The target is an Lrp/AsnC family transcriptional regulator from Archaea, possibly one domain of it: MNESITAYVLIKTEVGKTDFVLKDILDIPKVSKGTMVTGDYDIVVEIVSDSVDDILSTVAQEIRQIRDVTETKTLIGTKLPSYSPRGNL

The binder is a nanobody, and its starting sequence is the first reference: QVQLVESGGGLVQAGASLRLSCAASGSLENPIGPIMGWYRQAPGKQRELVAAISMRRGLTNYADSVKGRFTISRDRAKNMVYLQMNSLKPEDTAVYYCNFRYRIDGERKESWGQGTQVTVSS

Co-folded model of the target and the binder:
């Protein structure tokens, strides 16, 4: 029942390198989406995976190894209880 | 604009091997994030990832159920992807679909093949 976990990875890059970093990120098969953003981070990445360990390994071994990535912050999605329009817990 | 043709399916006994091929054709200039792969769908089940590979960097992703048994590889020059399926089990029986996803002009694009049947008998 937990065959798919969604994580969001916030990425800072070296100044002027964001487009190169994004190109390399989009070559990672586990990355479902990657978008340049404004603010303290430069890229937001969505990873969909079977396990948290796989997500963390992808961040450490594939994303953080990209040249000009200076910081990552990983947000692991959690599942909420199912709700209907009339509500129940 | 990209067309995918799978081949290599068939009927085999449990424990046997098969090799699937997928050729991508059509006009495609400088795609961003070109990833090819294989999904499968058994009767009554949802389509699931089997394996994917980045065409530019060769990075791979495998479903847990096939790790150690299946190997994906690519030929960049021919725009082909291959799936070597070893130690086949009856539960590997499904239609296998080639998939190609990429970005062009900022838009995400995705193409699917028509599928090739793999049947594994005990």
């Amino acid at each position: 029942m937990n065959e798919s976990i969604t994580a969001y990875v916030l990425i800072k890059t070296e100044v002027g390198k964001t487009d190169f970093v994004l190109k390399d990120i989009l070559d990672i098969p586990k990355v479902s989406k990657g978008t340049m953003v404004t603010g303290d981070y430069d890229i937001v990445v969505e990873i969909v995976s079977d396990s948290v360990d796989d997500i963390l390994s992808t961040v450490a071994q594939e994303i953080r190894q990209i040249r000009d990535v200076t910081e990552t912050k990983t947000l692991i999605g959690t599942k909420l209880p199912s709700y209907s329009p009339r509500g129940n817990l | 604009q990209v067309q995918l043709v799978e081949s290599g399916g068939g009927l085999v006994q449990a424990g046997a091997s098969l090799r699937l091929s997928c050729a991508a054709s059509g006009s495609l200039e400088n795609p961003i994030g070109p990833i090819m792969g294989w999904y499968r769908q058994a009767p009554g089940k949802q389509r699931e990832l089997v394996a994917a590979i980045s065409m530019r960097r060769g990075l791979t992703n495998y479903a847990d159920s096939v790790k150690g048994r299946f190997t994906i590889s690519r030929d960049r020059a021919k725009n082909m992807v291959y799936l070597q399926m070893n130690s086949l089990k009856p539960e590997d029986t499904a239609v296998y679909y080639c998939n190609f996803r990429y970005r062009i002009d900022g838009e995400r694009k995705e193409s699917w093949g028509q599928g090739t049947q793999v049947t594994v008998s005990s």

Residues are numbered sequentially along each chain as shown, not by an antibody scheme. The structures and binding effects described here are all computed estimates, and only experiments could confirm them.

The site on the target runs from a helix (Lys23, Asp24, Leu26, Asp27) through a loop (Ile28, Pro29, Lys30, Val31) into a strand (Ser32, Lys33, Gly34), with Glu62 nearby on another helix. It mixes greasy surface, two acidic residues, several lysines and exposed backbone.

In the starting model, the binder's first loop (CDR1) lays Ile32 against target Lys23 and Leu26, and Ile35 against Pro29. In the second loop (CDR2), Ser54 hydrogen-bonds to the backbone of Asp27, Arg56 forms salt bridges with Asp24 and Asp27, Arg57 bonds to the backbone of Asp24, Leu59 covers Ile28 and Pro29, and Asn61 touches Lys30. The third loop (CDR3) brings three arginines to target backbone: Arg101 at Pro29 and Val31, Arg103 at Gly34, and Arg108 at Ser32.

## Mutant 1: positions 35 and 54

The changes are Ile35 to Leu and Ser54 to Glu. The model predicts a large loss, so the reference stays. In the reference, Ile35 sits on target Pro29 and Ser54 bonds to the backbone of Asp27. The mutant has no reliable predicted placement, so its new contacts can't be read. Glu is larger than Ser and brings a negative charge close to acidic Asp27, which may be part of the problem.

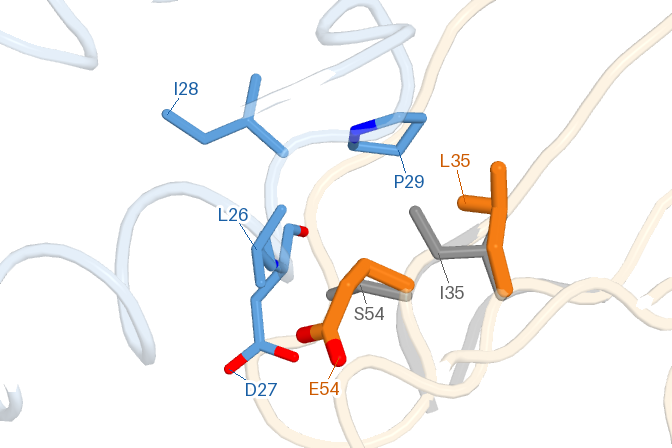
Close-up of Ser54 to Glu and Ile35 to Leu, laid onto the earlier pose, with the old side chains in gray, the new ones in orange and target residues Leu26, Asp27, Ile28 and Pro29 in blue. The close-ups each come from a single predicted structure, whose polar contacts are dashed; the discussion ignores those that don't recur across predictions.

## Mutant 2: positions 33 and 103

Gly33 changes to Tyr in CDR1 and Arg103 to Phe in CDR3. This mutant is less likely to bind, by the model, and the reference is kept. Gly33 only grazes target Leu26 and Asp27, while Arg103 bonds to the backbone of Gly34. The model can't settle where the mutant sits. Gly has no side chain, so a large Tyr may simply lack room there.

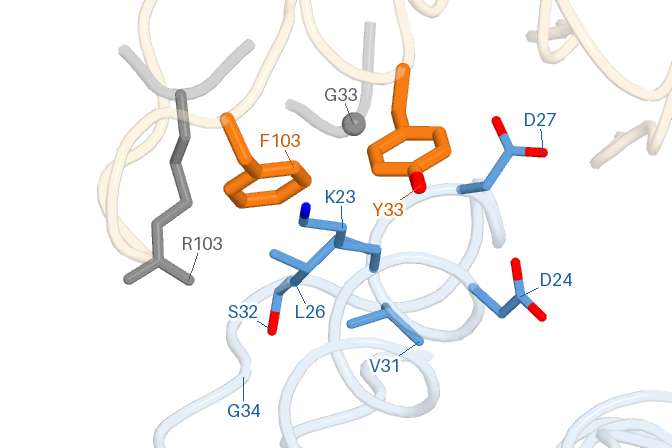
Close-up of Arg103 to Phe and Gly33 to Tyr, with target residues including Leu26, Asp27, Ser32 and Gly34.

## Mutant 3: positions 59 and 60

Two CDR2 neighbors change: Leu59 to Val and Thr60 to Glu. The predicted loss is large, and the reference is unchanged. Leu59 covers target Ile28 and Pro29, and Thr60 lightly brushes Pro29. No dependable pose emerges for the mutant. Glu may suit this spot poorly, since it sets a charge beside nonpolar Pro29.

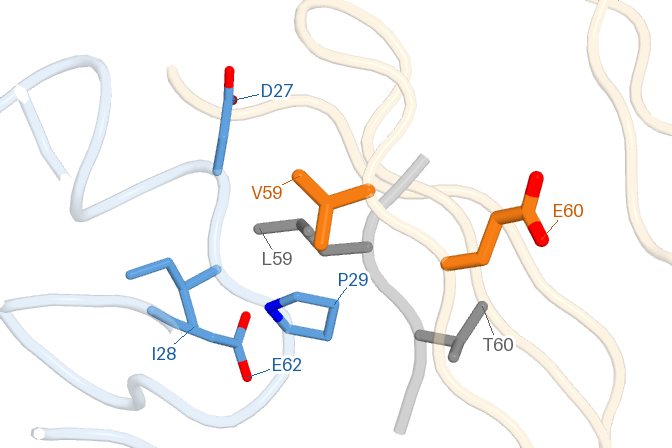
Close-up of Leu59 to Val and Thr60 to Glu, with target residues Asp27, Ile28, Pro29 and Glu62.

## Mutant 4: positions 52 and 54

Here Ala52 changes to Ser and Ser54 to Arg, both in CDR2. By the model, the mutant is much less likely to bind, and it is set aside. Ala52 makes only slight contact with target Pro29, whereas Ser54 bonds to the backbone of Asp27. The mutant's placement is too uncertain to interpret. Arg's positive charge should be welcome near Asp27, so its size is the likelier difficulty.

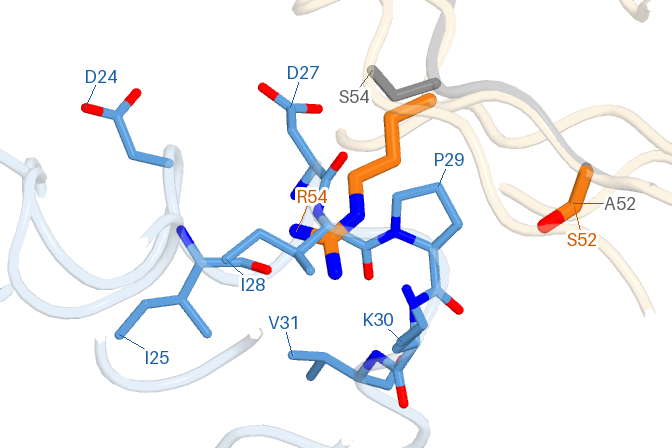
Close-up of Ser54 to Arg and Ala52 to Ser, laid onto the earlier pose, with target residues including Asp27, Ile28 and Pro29.

## Mutant 5: positions 59 and 108

Leu59 changes to Ile and Arg108 to Gln. The model predicts a gain, and this mutant becomes the reference. Ile59 still rests on target Pro29 but gives up Ile28. In CDR3, Gln108 keeps the side-chain hydrogen bond to the backbone of Ser32. Gln may help by holding that bond without adding a positive charge near Lys33, though the two changes aren't separated.

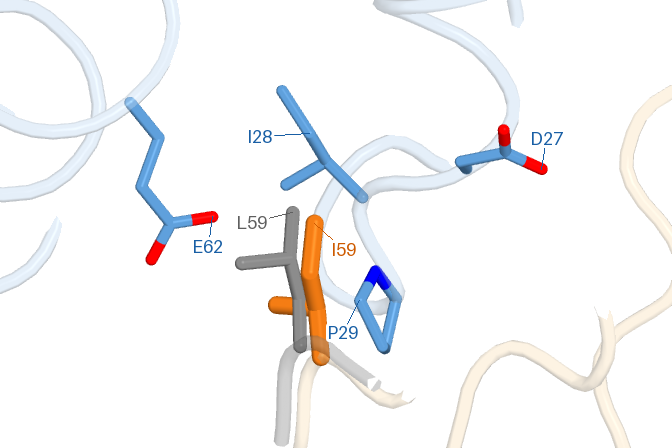
Close-up of Leu59 to Ile, with target residues Asp27, Ile28, Pro29 and Glu62.

## Mutant 6: positions 33 and 54

The changes are Gly33 to Lys and Ser54 to Gly. A large predicted loss follows, and the reference holds. Gly33 barely meets target Leu26 and Asp27; Ser54 bonds to the backbone of Asp27. The mutant's own pose is unclear. Gly54 has no side chain with which to make Ser's hydrogen bond, which may contribute.

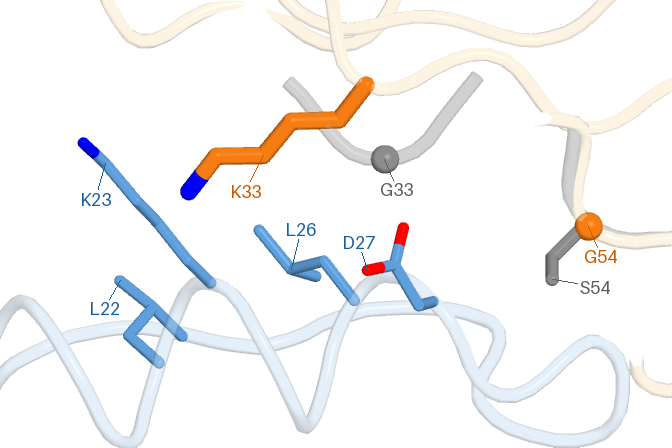
Close-up of Gly33 to Lys and Ser54 to Gly, laid onto the earlier pose, with target residues Leu22, Lys23, Leu26 and Asp27.

## Mutant 7: positions 33 and 101

Gly33 changes to Leu and Arg101 to Val. The mutant is far less likely to bind, by the model, so the reference carries on. Arg101 reaches from CDR3 to the backbone of target Pro29 and Val31. The mutant gives no trustworthy pose, but Val's nonpolar side chain can't form hydrogen bonds, a plausible reason for some of the loss.

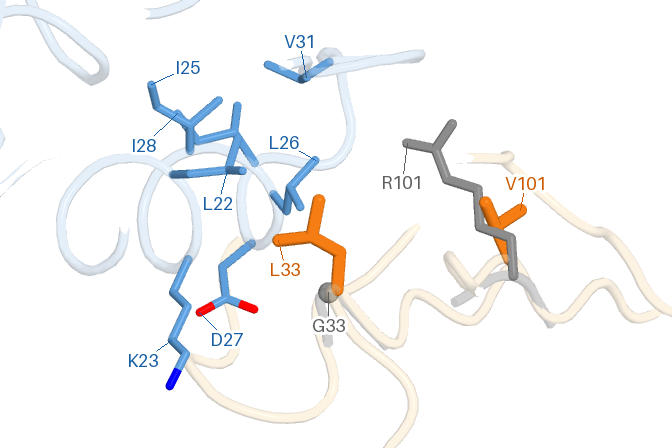
Close-up of Gly33 to Leu and Arg101 to Val, laid onto the earlier pose, with target residues including Leu26, Asp27, Ile28 and Val31.

## Mutant 8: positions 52 and 60

In CDR2, Ala52 changes to Gly and Thr60 to Glu. The result is a predicted loss, and the reference remains. Gly52 still grazes target Pro29, as Ala did, but Glu60 loses Thr's light touch on that residue. Elsewhere, Ile35 gains contact with Asp27. As a charged residue, Glu60 may prefer water to the nonpolar surface of Pro29.

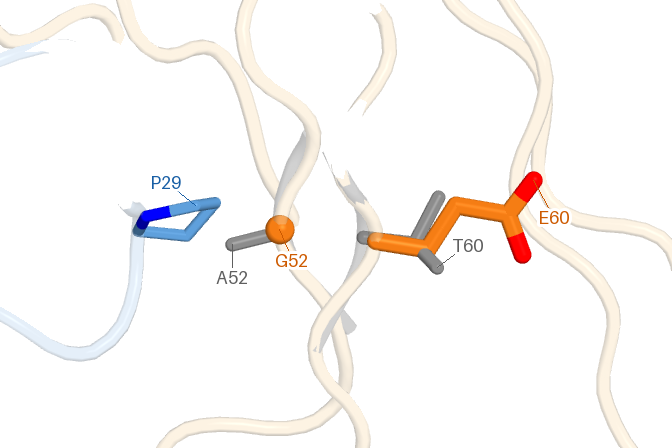
Close-up of Ala52 to Gly and Thr60 to Glu, with target residue Pro29.

## Mutant 9: positions 57 and 110

Arg57 changes to Leu in CDR2 and Glu110 to Asn in CDR3. This mutant is more likely to bind, by the model, and becomes the reference. Leu57 stays against target Asp27 but gives up Arg's bond to the backbone of Asp24. Position 110 has no lasting contact before or after. Ile35 now also meets Asp27, Ser54 bonds to Asp27's side chain instead of its backbone, and Ile32 leaves Lys23. These mixed shifts don't explain the gain.

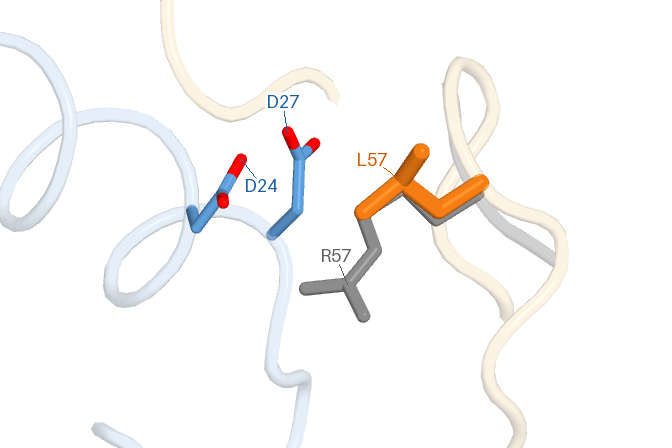
Close-up of Arg57 to Leu, with target residues Asp24 and Asp27.

## Mutant 10: positions 59 and 60

Ile59 changes to Val and Thr60 to Glu. The model predicts a large loss, leaving the reference in place. Val59 still lies on target Pro29, while Glu60 loses Thr's slight contact there. Ser54 returns to bonding with the backbone of Asp27. With Val's contact preserved, the charge at 60 is a reasonable suspect, but the pair doesn't isolate it.

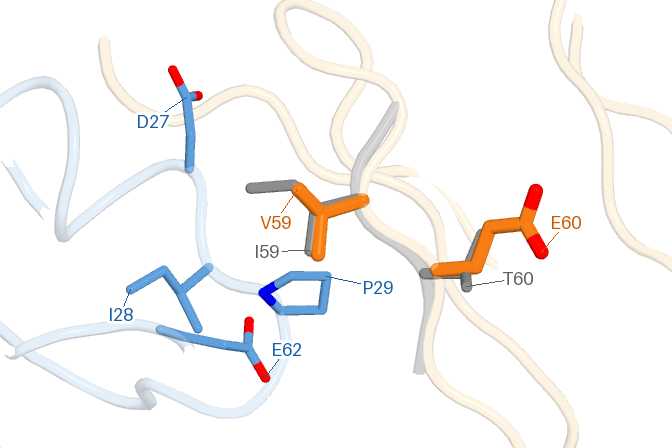
Close-up of Ile59 to Val and Thr60 to Glu, with target residues Asp27, Ile28, Pro29 and Glu62.

## Mutant 11: positions 34 and 109

Pro34 changes to Ile in CDR1 and Lys109 to Arg in CDR3. There is a predicted gain, and the mutant takes over as the reference. Ile34 grazes target Asp27 just as Pro did, and position 109 touches nothing steadily in either design. Ser54 again bonds to the backbone of Asp27 rather than its side chain. The contacts offer no clear reason for the improvement.

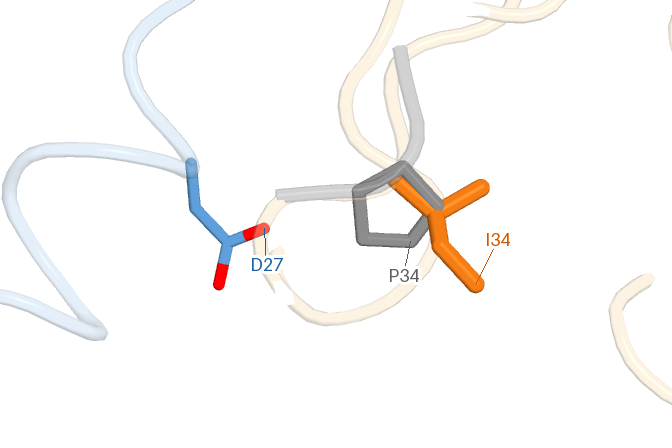
Close-up of Pro34 to Ile, with target residue Asp27.

## Mutant 12: positions 33 and 101

The changes are Gly33 to Met and Arg101 to Tyr. The predicted loss is large, and the reference stands. Gly33 has only faint contact with target Leu26 and Asp27, while Arg101 bonds to the backbone of Pro29 and Val31. The mutant lacks a dependable pose. Met, like the other side chains tried at 33, may need space that Gly leaves free.

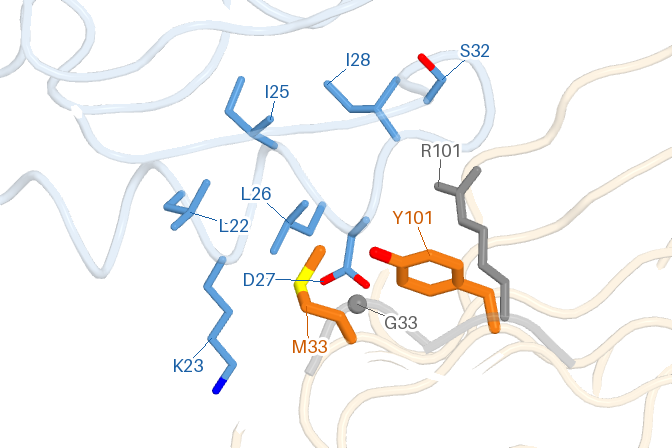
Close-up of Arg101 to Tyr and Gly33 to Met, laid onto the earlier pose, with target residues including Leu26, Asp27, Ile28 and Ser32.

## Mutant 13: positions 53 and 54

Ile53 changes to His and Ser54 to Arg, side by side in CDR2. By the model, binding becomes much less likely, and the reference is retained. Ile53 brushes target Pro29, and Ser54 bonds to the backbone of Asp27. The mutant's contacts can't be read from its uncertain pose. Arg's bulk may again be too much at 54, although His53 could share the blame.

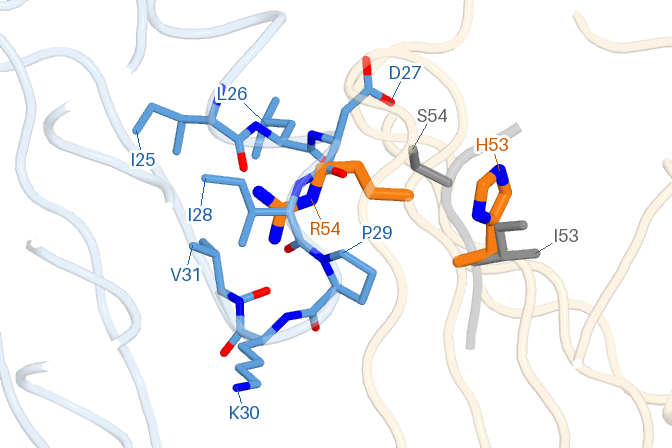
Close-up of Ser54 to Arg and Ile53 to His, laid onto the earlier pose, with target residues including Asp27, Ile28, Pro29 and Lys30.

## Mutant 14: positions 31 and 103

Pro31 changes to Met in CDR1 and Arg103 to Ala in CDR3. The model predicts a gain, and this mutant becomes the reference. Position 31 has no lasting contact in either design. Arg103 lies on target Leu26 and bonds to the backbone of Gly34; Ala103 only grazes Leu26. In exchange, Gln108 meets Lys33 and bonds to the backbone of Gly34, and Arg101 adds a bond to the backbone of Ile28. Small Ala may leave room for these neighbors.

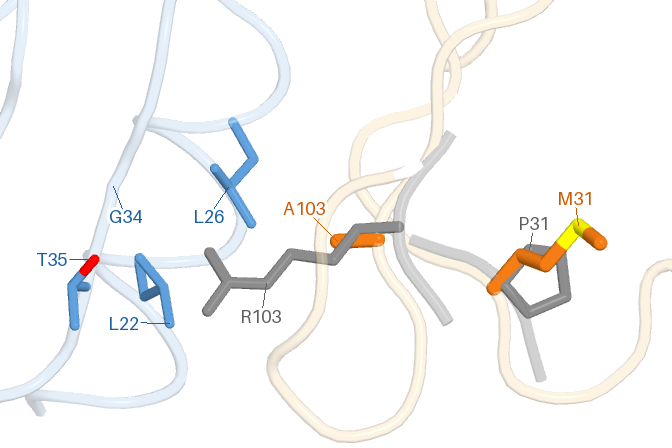
Close-up of Arg103 to Ala and Pro31 to Met, with target residues Leu22, Leu26, Gly34 and Thr35.

## Mutant 15: positions 57 and 108

Leu57 changes to Arg and Gln108 to Arg. The outcome is a predicted loss, so the reference stays. Arg57 touches target Asp24 and Asp27 and bonds to the backbone of Asp24. Arg108 lies on Leu26 and bonds to the backbone of Leu26 and Ser32, but Gln's contacts with Lys33 and Gly34 go. So do Ile35's contact with Asp27 and Arg101's bond at Ile28. Added positive charge near the target's lysines may offset the new contacts.

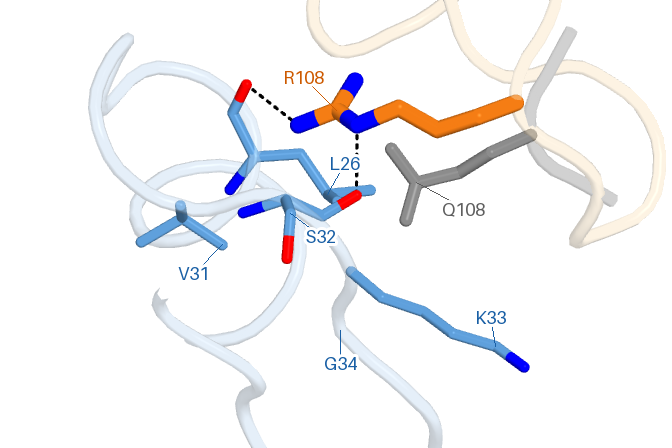
Close-up of Gln108 to Arg, with target residues Leu26, Val31, Ser32, Lys33 and Gly34.

## Mutant 16: positions 31 and 108

Met31 changes to Tyr and Gln108 to Arg. This mutant is less likely to bind, by the model, and the reference is kept. Tyr31 finds no steady contact. Arg108 bonds to the backbone of target Leu26 and Val31 and lies on Leu26 and Ser32, replacing Gln's contacts with Lys33 and Gly34. Arg56 gains a bond to the backbone of Lys23, and Ala103 moves onto Leu26, but Ile35 loses Asp27 and Arg101 loses Ile28. Arg's extra positive charge may again be unhelpful.

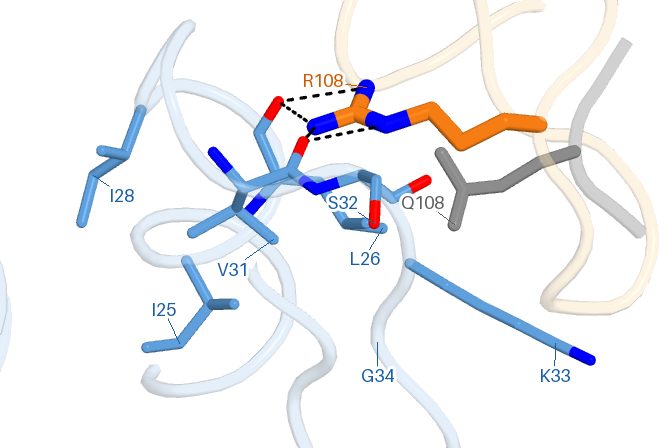
Close-up of Gln108 to Arg, with target residues including Leu26, Val31, Ser32, Lys33 and Gly34.

## Mutant 17: positions 32 and 108

The changes are Ile32 to Leu and Gln108 to Val. The model predicts a loss, and the reference doesn't change. Leu32 covers target Lys23 as well as Leu26, and Arg56 gains a bond to the backbone of Lys23. Val108, however, only skims Ser32, where Gln had met Lys33 and bonded to the backbone of Gly34. Val's nonpolar side chain can't replace that hydrogen bond, a likely contributor.

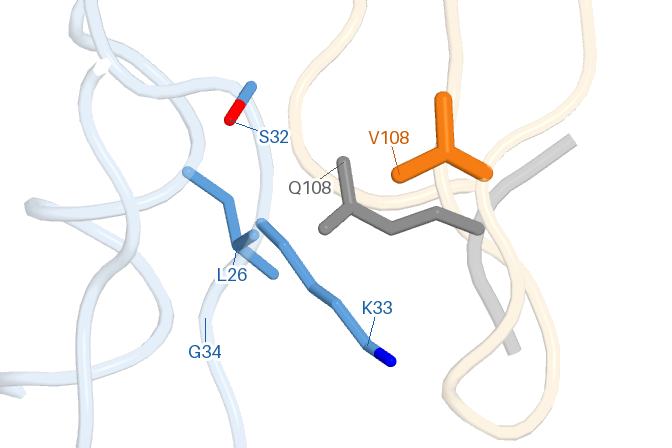
Close-up of Gln108 to Val, with target residues Leu26, Ser32, Lys33 and Gly34.

## Mutant 18: positions 57 and 59

Leu57 changes to Ile and Ile59 to Leu, both in CDR2. A predicted loss results, and the reference is retained. Ile57 still rests on target Asp27, and Leu59 regains Ile28 while keeping Pro29. Asn61 loses its contact with Pro29. That small difference doesn't clearly account for the outcome.

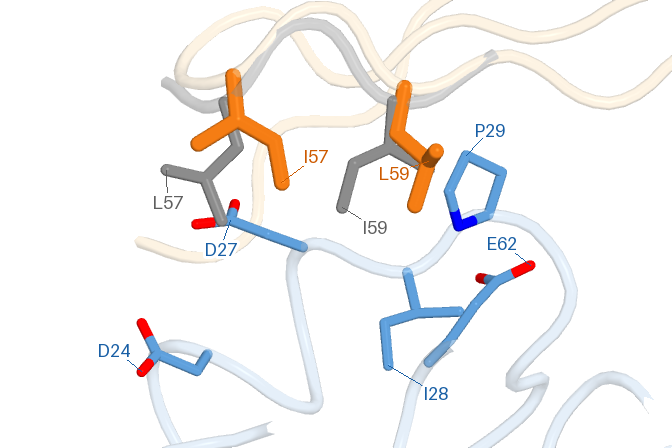
Close-up of Ile59 to Leu and Leu57 to Ile, with target residues Asp24, Asp27, Ile28, Pro29 and Glu62.

## The best design and what this target wants

The overall best is mutant 14, predicted to bind far better than the starting design: QVQLVESGGGLVQAGASLRLSCAASGSLENMIGIIMGWYRQAPGKQRELVAAISMRLGITNYADSVKGRFTISRDRAKNMVYLQMNSLKPEDTAVYYCNFRYAIDGEQRNSWGQGTQVTVSS

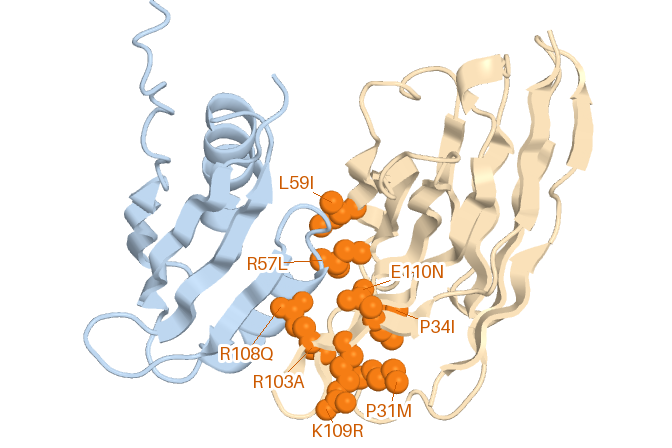
The whole final complex, with the target in pale blue, the binder in pale orange and the side chains that differ from the start as orange spheres.

The predictions favor a binder that covers the greasy stretch from Leu26 to Pro29 while reaching the neighboring backbone with polar side chains. Ile32 and Ile35 supply nonpolar contact from CDR1, and Ile59 does so from CDR2. At 59, Ile is in the best design, but every comparison with Leu or Val comes with a second change, so the preference is tentative. The same caution applies to Leu57, which rests on Asp27 and is favored over Arg and Ile only in paired changes.

Position 54 appears to want a small side chain that can hydrogen-bond at Asp27. Glu, Arg and Gly all accompany large predicted losses, so charge alone doesn't explain the pattern. Arg56 forms salt bridges with Asp24 and Asp27 despite lying close to Lys23; it was never varied, so its importance is inferred from contacts alone.

In CDR3, Arg101 reaches the backbone of Leu26, Ile28 and Val31, and both replacements, Val and Tyr, come with large predicted losses. Position 108 favors Gln, polar but uncharged, over Arg or Val. Position 103 tolerates small Ala, so its original bond to Gly34 isn't essential in the model.

It seems wise to leave Gly33 alone, since Tyr, Lys, Leu and Met all accompany losses, and to avoid Glu at 60, which appears in three losing pairs. None of these pairs proves which partner is at fault. The gains that came with changes at 31, 34, 109 and 110, where target contact is slight or absent, are best tested one change at a time.